Engineer: The target is a DUF4935 domain-containing protein from Nostocales, possibly just one domain of it. The site is a largely helical surface, approached by a 70-residue minibinder with two helices.

Target sequence: MLTLYIETNFFIDFAKNQDQKTEKLVYPQDPEATAILNIATPAICCMESLSVLESERNRSNRFGDNLKNEVKKLKGDVNSQYSREIKQCLEQALIKNNERINEINTRLFDVLEWATNNVELIQLKPDIIQVWKTNLLLILQIT

Starting binder: SAEEEMKQIIVDLLRALKPISVQMHAVLSQMYAGEISEEEAEAQLDALAALAQEKFAEFDRKMEEYFARN

Backbone model:
């Protein structure tokens, strides 16, 4: 039995659709080839990934607020074709930013559900949960 | 088993948070489409954030009880 340990970055990479290897492990083309593989993760990593995503959501919402402010500035400049075109582009960026956030959130919930069904969740001591709560209160930059 | 109990606590949180996330997306979509005002959207998003915080608080209580038993 081969055991593969995954952690928080695995879930985030899947949610952001940034790594084909994570996609192939979650949705394998050959399930029998992966059936001999035991996958395990500390349960805290599932919860840490939700905290990381909340931080990403807050950053994306601040970006959205900046876009809205630029749209408001351009609203009064009705005589410039370039101002009208920039305003339209920024309005589309707002819509796409919201769709991107929704895609990431949906994929995170999907991979976490997959983990609860397909991955061994390693139990954690109460001390680790308190560290997770503390990290949730901190703003983290995720690249 | 203790593993299954922890798993269920996590699943309960995920099931509670997913529809809140979907509703937040819908509120923002309605705002950008002009169907609701920014003020209406902000009020709805604040309510959804408070509901999410309630779900995290319920999760915290369940985890504390779980560790007290295990």
């Amino acid at each position: 039995m081969l055991t593969l340990y995954i952690e928080t970055n695995f879930f985030i990479d899947f949610a952001k659709n940034q790594d084909q290897k994570t996609e192939k492990l979650v949705y394998p083309q050959d399930p029998e080839a992966t059936a001999i593989l035991n996958i395990a993760t500390p349960a805290i990593c599932c919860m840490e990934s939700l905290s990381v995503l909340e931080s990403e959501r807050n950053r994306s919402n601040r970006f959205g607020d900046n876009l809205k402010n630029e749209v408001k500035k351009l609203k009064g400049d009705v005589n410039s074709q370039y101002s009208r075109e920039i305003k339209q582009c920024l309005e589309q960026a707002l819509i796409k930013n919201n769709e991107r956030i929704n895609e990431i959130n949906t994929r995170l919930f999907d991979v976490l559900e997959w983990a609860t069904n397909n991955v061994e969740l390693i139990q954690l001591k109460p001390d680790i949960i308190q560290v997770w709560k503390t990290n949730l209160l901190l703003i983290l930059q995720i690249t | 088993s203790a593993e299954e109990e922890m798993k269920q606590i996590i699943v309960d949180l995920l099931r509670a948070l997913k529809p809140i996330s979907v509703q937040m997306h819908a509120v923002l979509s309605q705002m950008y489409a002009g169907e609701i005002s920014e003020e209406e959207a902000e009020a709805q998003l604040d309510a959804l954030a408070a509901l999410a915080q309630e779900k995290f608080a319920e999760f915290d209580r369940k985890m504390e009880e779980y560790f007290a038993r295990n």

How do they meet?

Analyst: Every structure and outcome here comes from a model's prediction, and none from an experiment. On binder helix 1, Leu14, Leu17 and Lys18 gather around target Phe109, while His25 and Ser29 hydrogen-bond to target Asn98. Helix 2 rests Phe56 and Phe59 against target Trp132.

Engineer: With the start as the running best, what does L14Y+K18F+H25F+D60L do?

Analyst: It comes out far behind in the prediction. The variant has no reliable placement, so its contacts are unknown. It enlarges binder Leu14, which sits against target Leu50, Phe109 and Leu112, and removes side chains that bond to target Asp110 and Asn98. Crowding and lost polar pairing are both plausible.

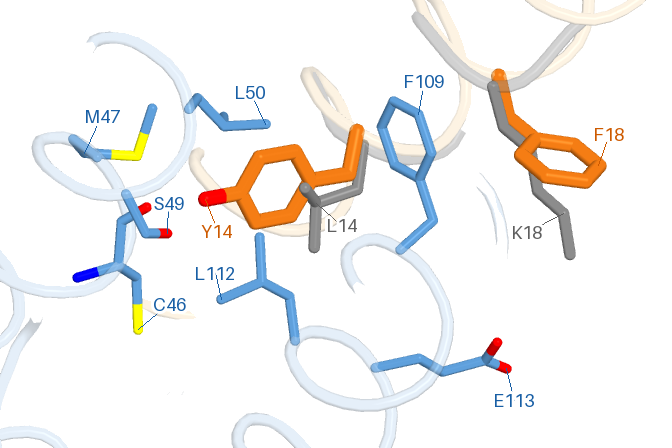
L14Y and K18F laid onto the earlier pose, with old side chains gray, new ones orange, and target residues including Leu50, Phe109 and Leu112 blue. Each close-up shows one of several predicted models, with close polar atoms joined by dashes; the description keeps to bonds found in a majority of the models.

Engineer: What about I10V+K18R+H25F+Y32F?

Analyst: By the score it is far inferior, again without a dependable pose. Both trials include H25F, whose ring cannot hydrogen-bond to target Asn98, but neither isolates that substitution.

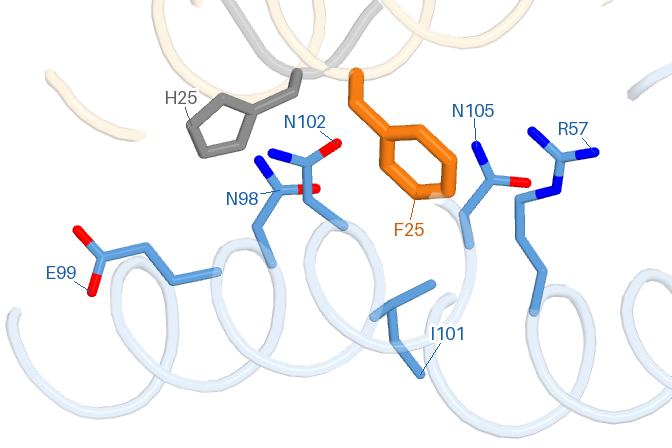
H25F beside target Asn98, Glu99 and Asn102.

Engineer: And H25S alone?

Analyst: That falls far behind in the prediction. Binder His25 lies against target Asn98, Glu99 and Asn102. Serine hydrogen-bonds to target Arg57 and Asn102, but gives up that packing and the bonds to Asn98. A small hydroxyl apparently cannot replace the ring.

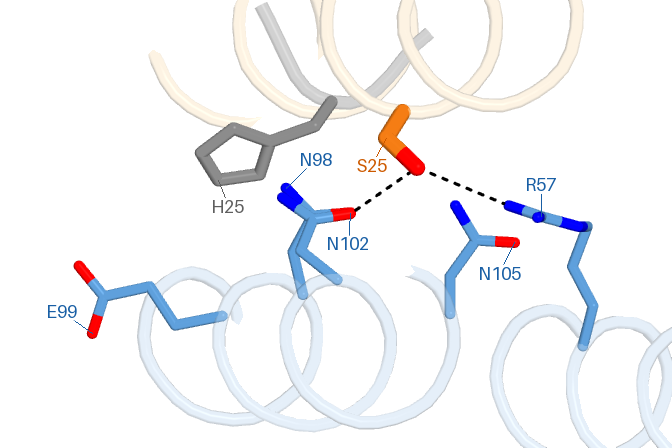
H25S with target Arg57, Asn98 and Asn102.

Engineer: How does M24Q+Y66E fare?

Analyst: It is superior by the score and becomes the running best. Binder Met24 only grazes target Arg57, whereas glutamine's amide hydrogen-bonds to it. On helix 2, Glu66 has a backbone hydrogen bond to target Gln123 in place of tyrosine's bond. Binder Glu3 also gains target Glu120 and Leu121, although binder Lys18 loses its salt bridge to target Asp110. A polar partner for the arginine may help, but neither substitution is tested alone.

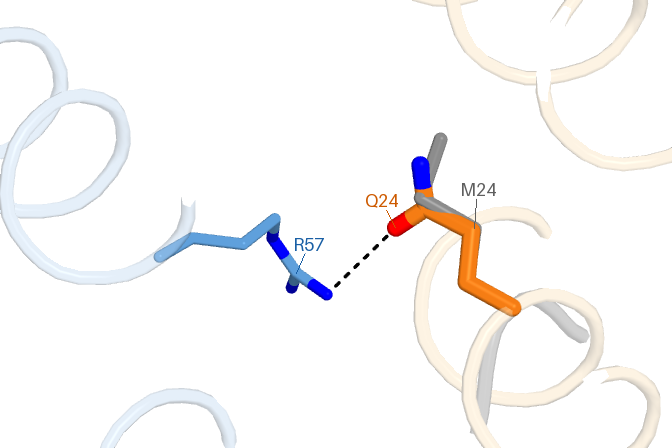
M24Q next to target Arg57.

Engineer: From there, what happens with K18I+M31E+E38Y+E66K?

Analyst: The prediction puts it far behind, with no trustworthy pose. In the running best, binder Lys18 and Glu38 form salt bridges with target Glu113 and Lys72, respectively. Both charges disappear, Met31 near target Lys68 turns acidic, and binder position 66 reverses charge. Their effects cannot be separated.

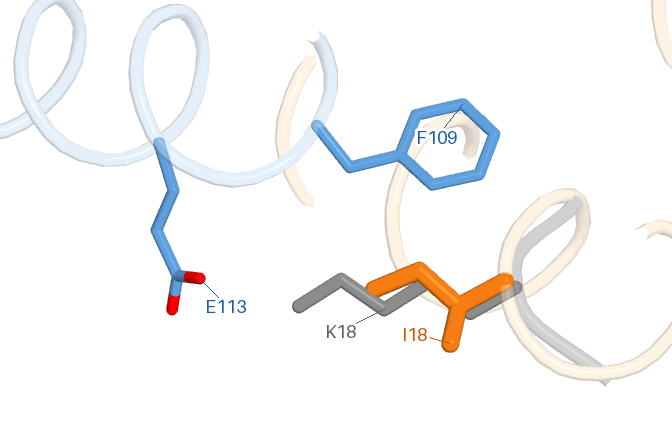
K18I laid onto the earlier pose, near target Phe109 and Glu113.

Engineer: What does K7Q+S21T+H25D+E38D give?

Analyst: A far inferior design by the score, in a shifted pose. Binder Thr21 hydrogen-bonds to target Asn105, Asp25 pairs with target Arg57, and Asp38 pairs with target Lys68 instead of Lys72. However, binder position 7 loses its bonds to the backbone of target Thr116 and Val119, and position 25 leaves target Asn98. The new pairings seem not to compensate.

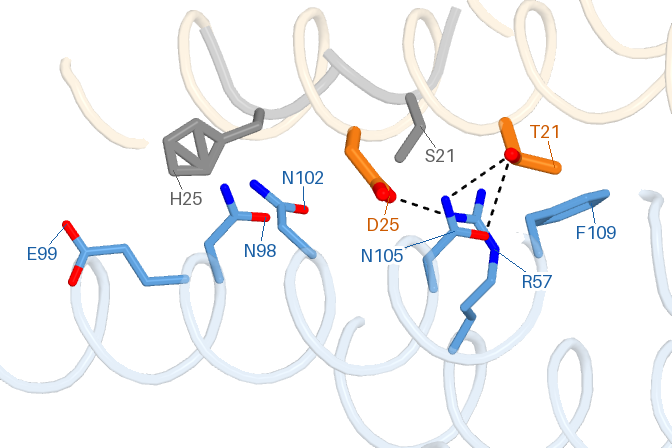
H25D and S21T among target Arg57, Asn98, Asn105 and Phe109.

Engineer: And K18G?

Analyst: It comes out ahead in the prediction and is carried forward. Glycine surrenders lysine's salt bridge to target Glu113 and most of its contact with target Phe109. The binder shifts, bringing its Ile10 onto target Ile129 and Trp132 and its Val11 onto target Glu113. Since glycine usually destabilizes helices, the benefit probably lies in this repositioning.

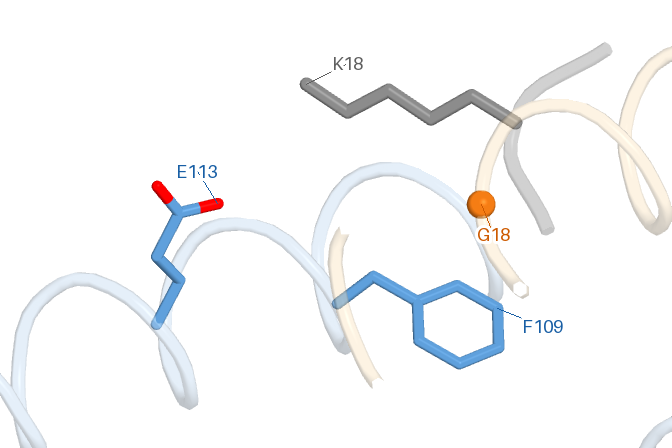
K18G beside target Phe109 and Glu113.

Engineer: How about R15N+G18M?

Analyst: That pair is far inferior by the score. Binder Arg15 forms a salt bridge with target Glu113, while the shorter, neutral asparagine finds no lasting partner. Met18 reaches target Phe109, but the pose moves and binder Ile10 leaves target Ile129 and Trp132. Either loss could matter.

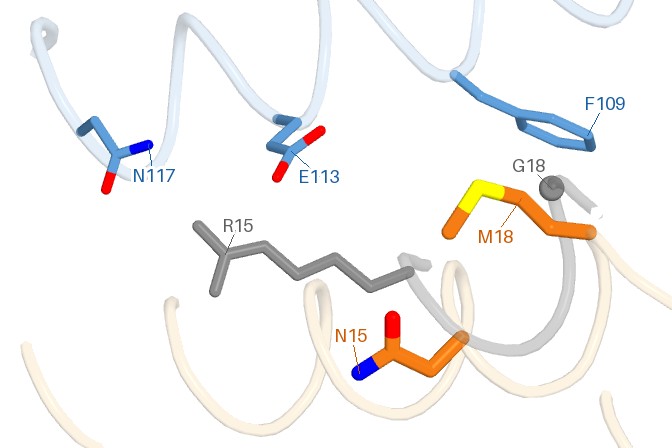
R15N and G18M with target Phe109, Glu113 and Asn117.

Engineer: What comes of M6K+G18K+Q30K+A49S?

Analyst: This trial is superior by the score, making it the running best. The restored binder Lys18 lies against target Phe109 and pairs with target Asp110. Binder position 6 skims the target before and after, and positions 30 and 49 have no stable contact with it. Elsewhere, binder Ile20, Gln24 and Ala52 close around target Leu140 as binder Phe56 leaves it. The salt bridge and added packing may both contribute, but no single substitution can be credited.

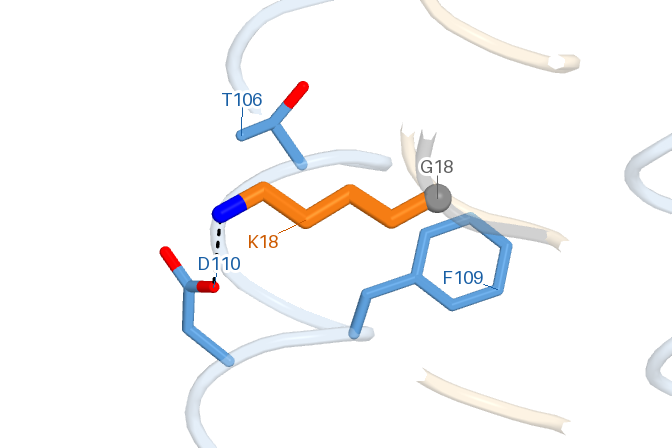
G18K near target Thr106, Phe109 and Asp110.

Engineer: And R15K+S21N on that design?

Analyst: It is about level by the score, so the running best stays. Binder Lys15 preserves arginine's salt bridge to target Glu113, suggesting either positive side chain serves. Asn21 keeps serine's contact with target Phe109 and adds hydrogen bonds to target Asn105 and the Ile139 backbone, without an evident net gain.

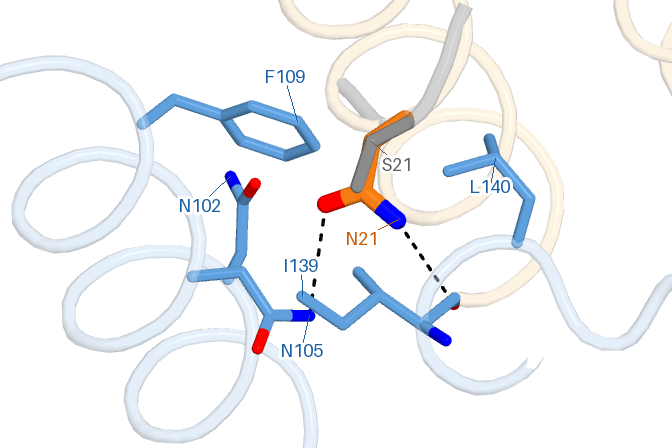
S21N with target Asn105, Phe109 and Ile139.

Engineer: Where does K6H+L45K land?

Analyst: Far behind in the prediction. Leu45 on binder helix 2 makes a hydrophobic contact with target Ile142 that charged lysine does not maintain. Binder His6 settles against target Gln123, and in the shifted pose binder Ile10 trades target Thr116, Ile129 and Trp132 for Met47. Either substitution could drive that movement.

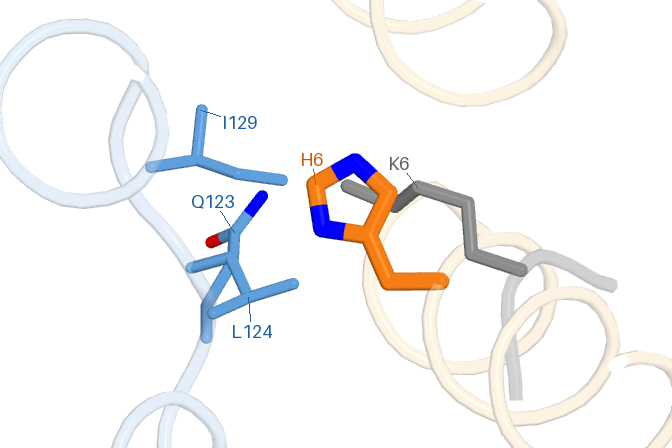
K6H beside target Gln123, Leu124 and Ile129.

Engineer: What does H25Y do by itself?

Analyst: The prediction is roughly a tie, and histidine is retained. Binder Tyr25 keeps the backbone hydrogen bond to target Asn98 and the packing against Ile101 and Asn102, while its side chain bonds to target Asn105 instead of Asn98. Considering serine and phenylalanine too, this position seems to suit a ring that can hydrogen-bond.

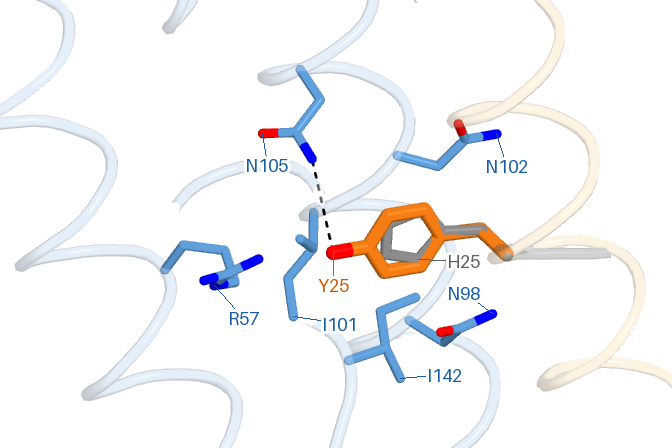
H25Y among target Asn98, Ile101, Asn102 and Asn105.

Engineer: And K6L+H25T?

Analyst: By the score, that is far inferior. Binder Thr25 holds the backbone bond to target Asn98 but loses histidine's side-chain bond and its contact with target Ile101. Binder Leu6 meets target Gln123, and binder Ile10 again slips off target Ile129 and Trp132. This resembles the K6H trial, so threonine may not be solely responsible.

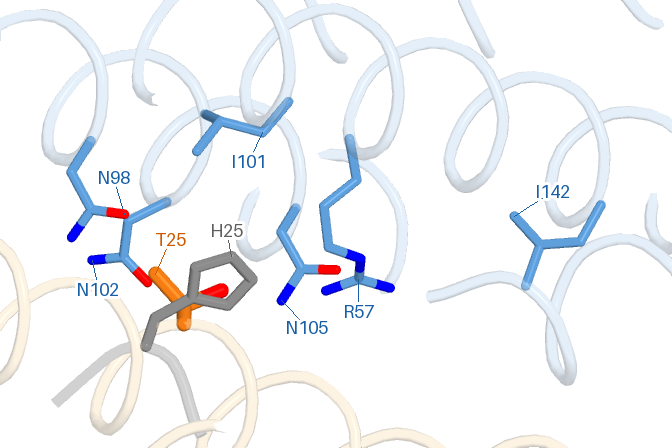
H25T with target Asn98, Ile101 and Asn102.

Engineer: How does F56M compare?

Analyst: It comes out about even in the prediction and is not adopted. On binder helix 2, methionine touches target Lys133, Leu136 and Leu137 just as phenylalanine does. Hydrophobic bulk appears sufficient there, with or without a ring.

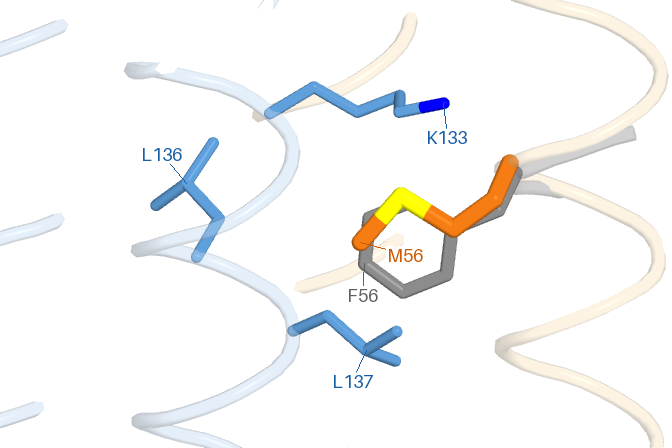
F56M against target Lys133, Leu136 and Leu137.

Engineer: What about E3F+F59Q?

Analyst: It is inferior by the score. Binder position 3 only brushes target Leu121 with either side chain. Binder Phe59 rests on target Ile129 and Lys133, whereas polar glutamine leaves both and scarcely reaches target Met47. Lost hydrophobic packing is a likely explanation, though the pair does not isolate it.

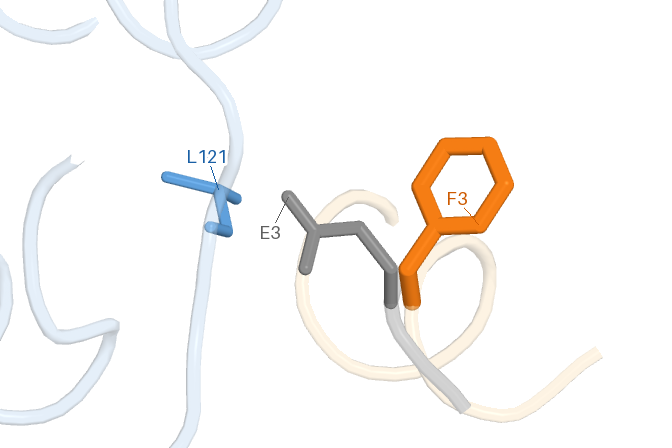
E3F near target Leu121, with the old binder laid onto the new pose.

Engineer: And R15A+F59M?

Analyst: That comes out behind in the prediction. Alanine removes binder Arg15's salt bridge to target Glu113, and binder Met59 keeps target Lys133 but loses Ile129. Each substitution gives up a contact, so either may contribute.

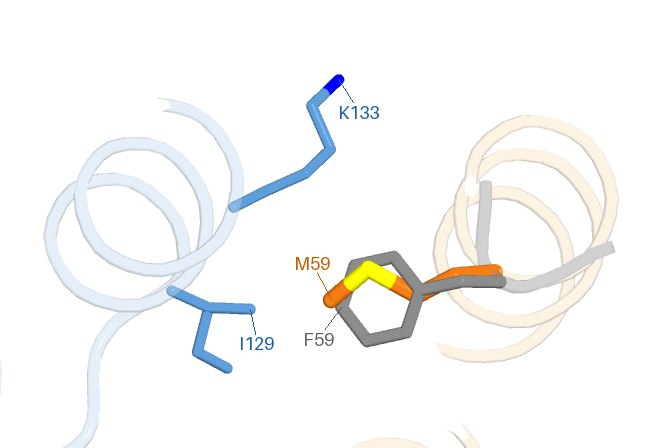
F59M beside target Ile129 and Lys133.

Engineer: What happens with E3F+I20F+Q24V+H25Y?

Analyst: The score rates it far inferior. Binder Phe3 settles on target Leu124, but Phe20 loses isoleucine's contact with target Leu140. Val24 cannot make glutamine's hydrogen bond to that leucine's backbone, and binder Leu28 and Leu45 both leave target Ile142. Tyr25 still lies against target Asn98, Ile101 and Asn102. Since H25Y alone is about neutral, the other substitutions or the combination are the likelier cause.

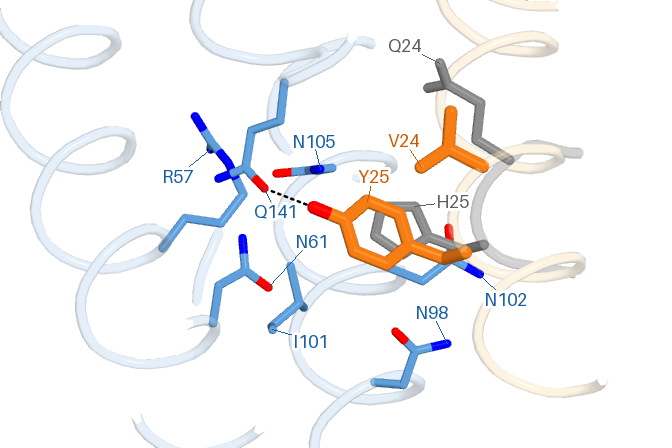
H25Y and Q24V with target Asn98, Ile101, Asn102 and Gln141.

Engineer: How does K7T+K18M fare?

Analyst: It lands far behind in the prediction, with no credible placement. Threonine shortens the binder side chain resting on target Thr116, and methionine cannot form Lys18's salt bridge with target Asp110. Without a pose, the cause remains uncertain.

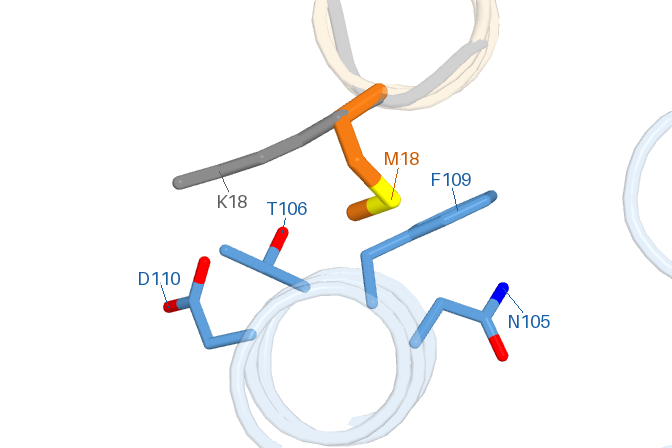
K18M laid onto the earlier pose, near target Phe109 and Asp110.

Engineer: Which design is best overall?

Analyst: The one produced by M6K+G18K+Q30K+A49S, which is far superior to the start by the score and has a confidently predicted interface. Its net substitutions are M6K+M24Q+Q30K+A49S+Y66E, since binder position 18 returns to lysine.

Final binder: SAEEEKKQIIVDLLRALKPISVQQHAVLSKMYAGEISEEEAEAQLDALSALAQEKFAEFDRKMEEEFARN

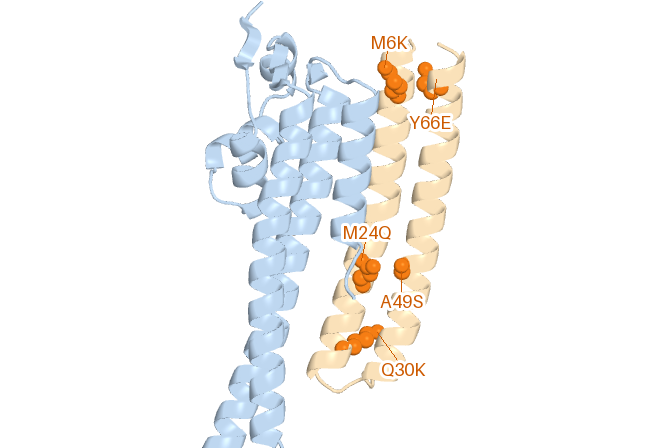
The whole final complex, with the target pale blue, the binder pale orange, and side chains that differ from the start as orange spheres.

Engineer: What does this target want from a binder?

Analyst: The predictions favor a long hydrophobic face with polar partners alongside. Binder Ile10 meets target Ile129 and Trp132, and binder Leu14 and Leu17 cover target Phe109 and Leu136. Further along, binder Ile20 and Ala52 touch target Leu140, while binder Leu28 and Leu45 flank target Ile142. On helix 2, position 56 accepts phenylalanine or methionine, while 59 appears to prefer phenylalanine, judging only from paired substitutions.

Among the binder's polar positions, they favor histidine or tyrosine at 25 near target Asn98, glutamine at 24 for the backbone of target Leu140, and a positive charge at 15 facing target Glu113. Position 18 depends on context: glycine comes out ahead in one setting, yet the best design has lysine paired with target Asp110.

The clearest thing to avoid is shrinking binder position 25 to serine. Evidence from combined substitutions also argues against threonine, aspartate or phenylalanine there, large hydrophobic residues at 18, and changes that pull the binder away from target Ile129, Trp132 or Ile142. Extra hydrogen bonds alone do not ensure better predicted binding.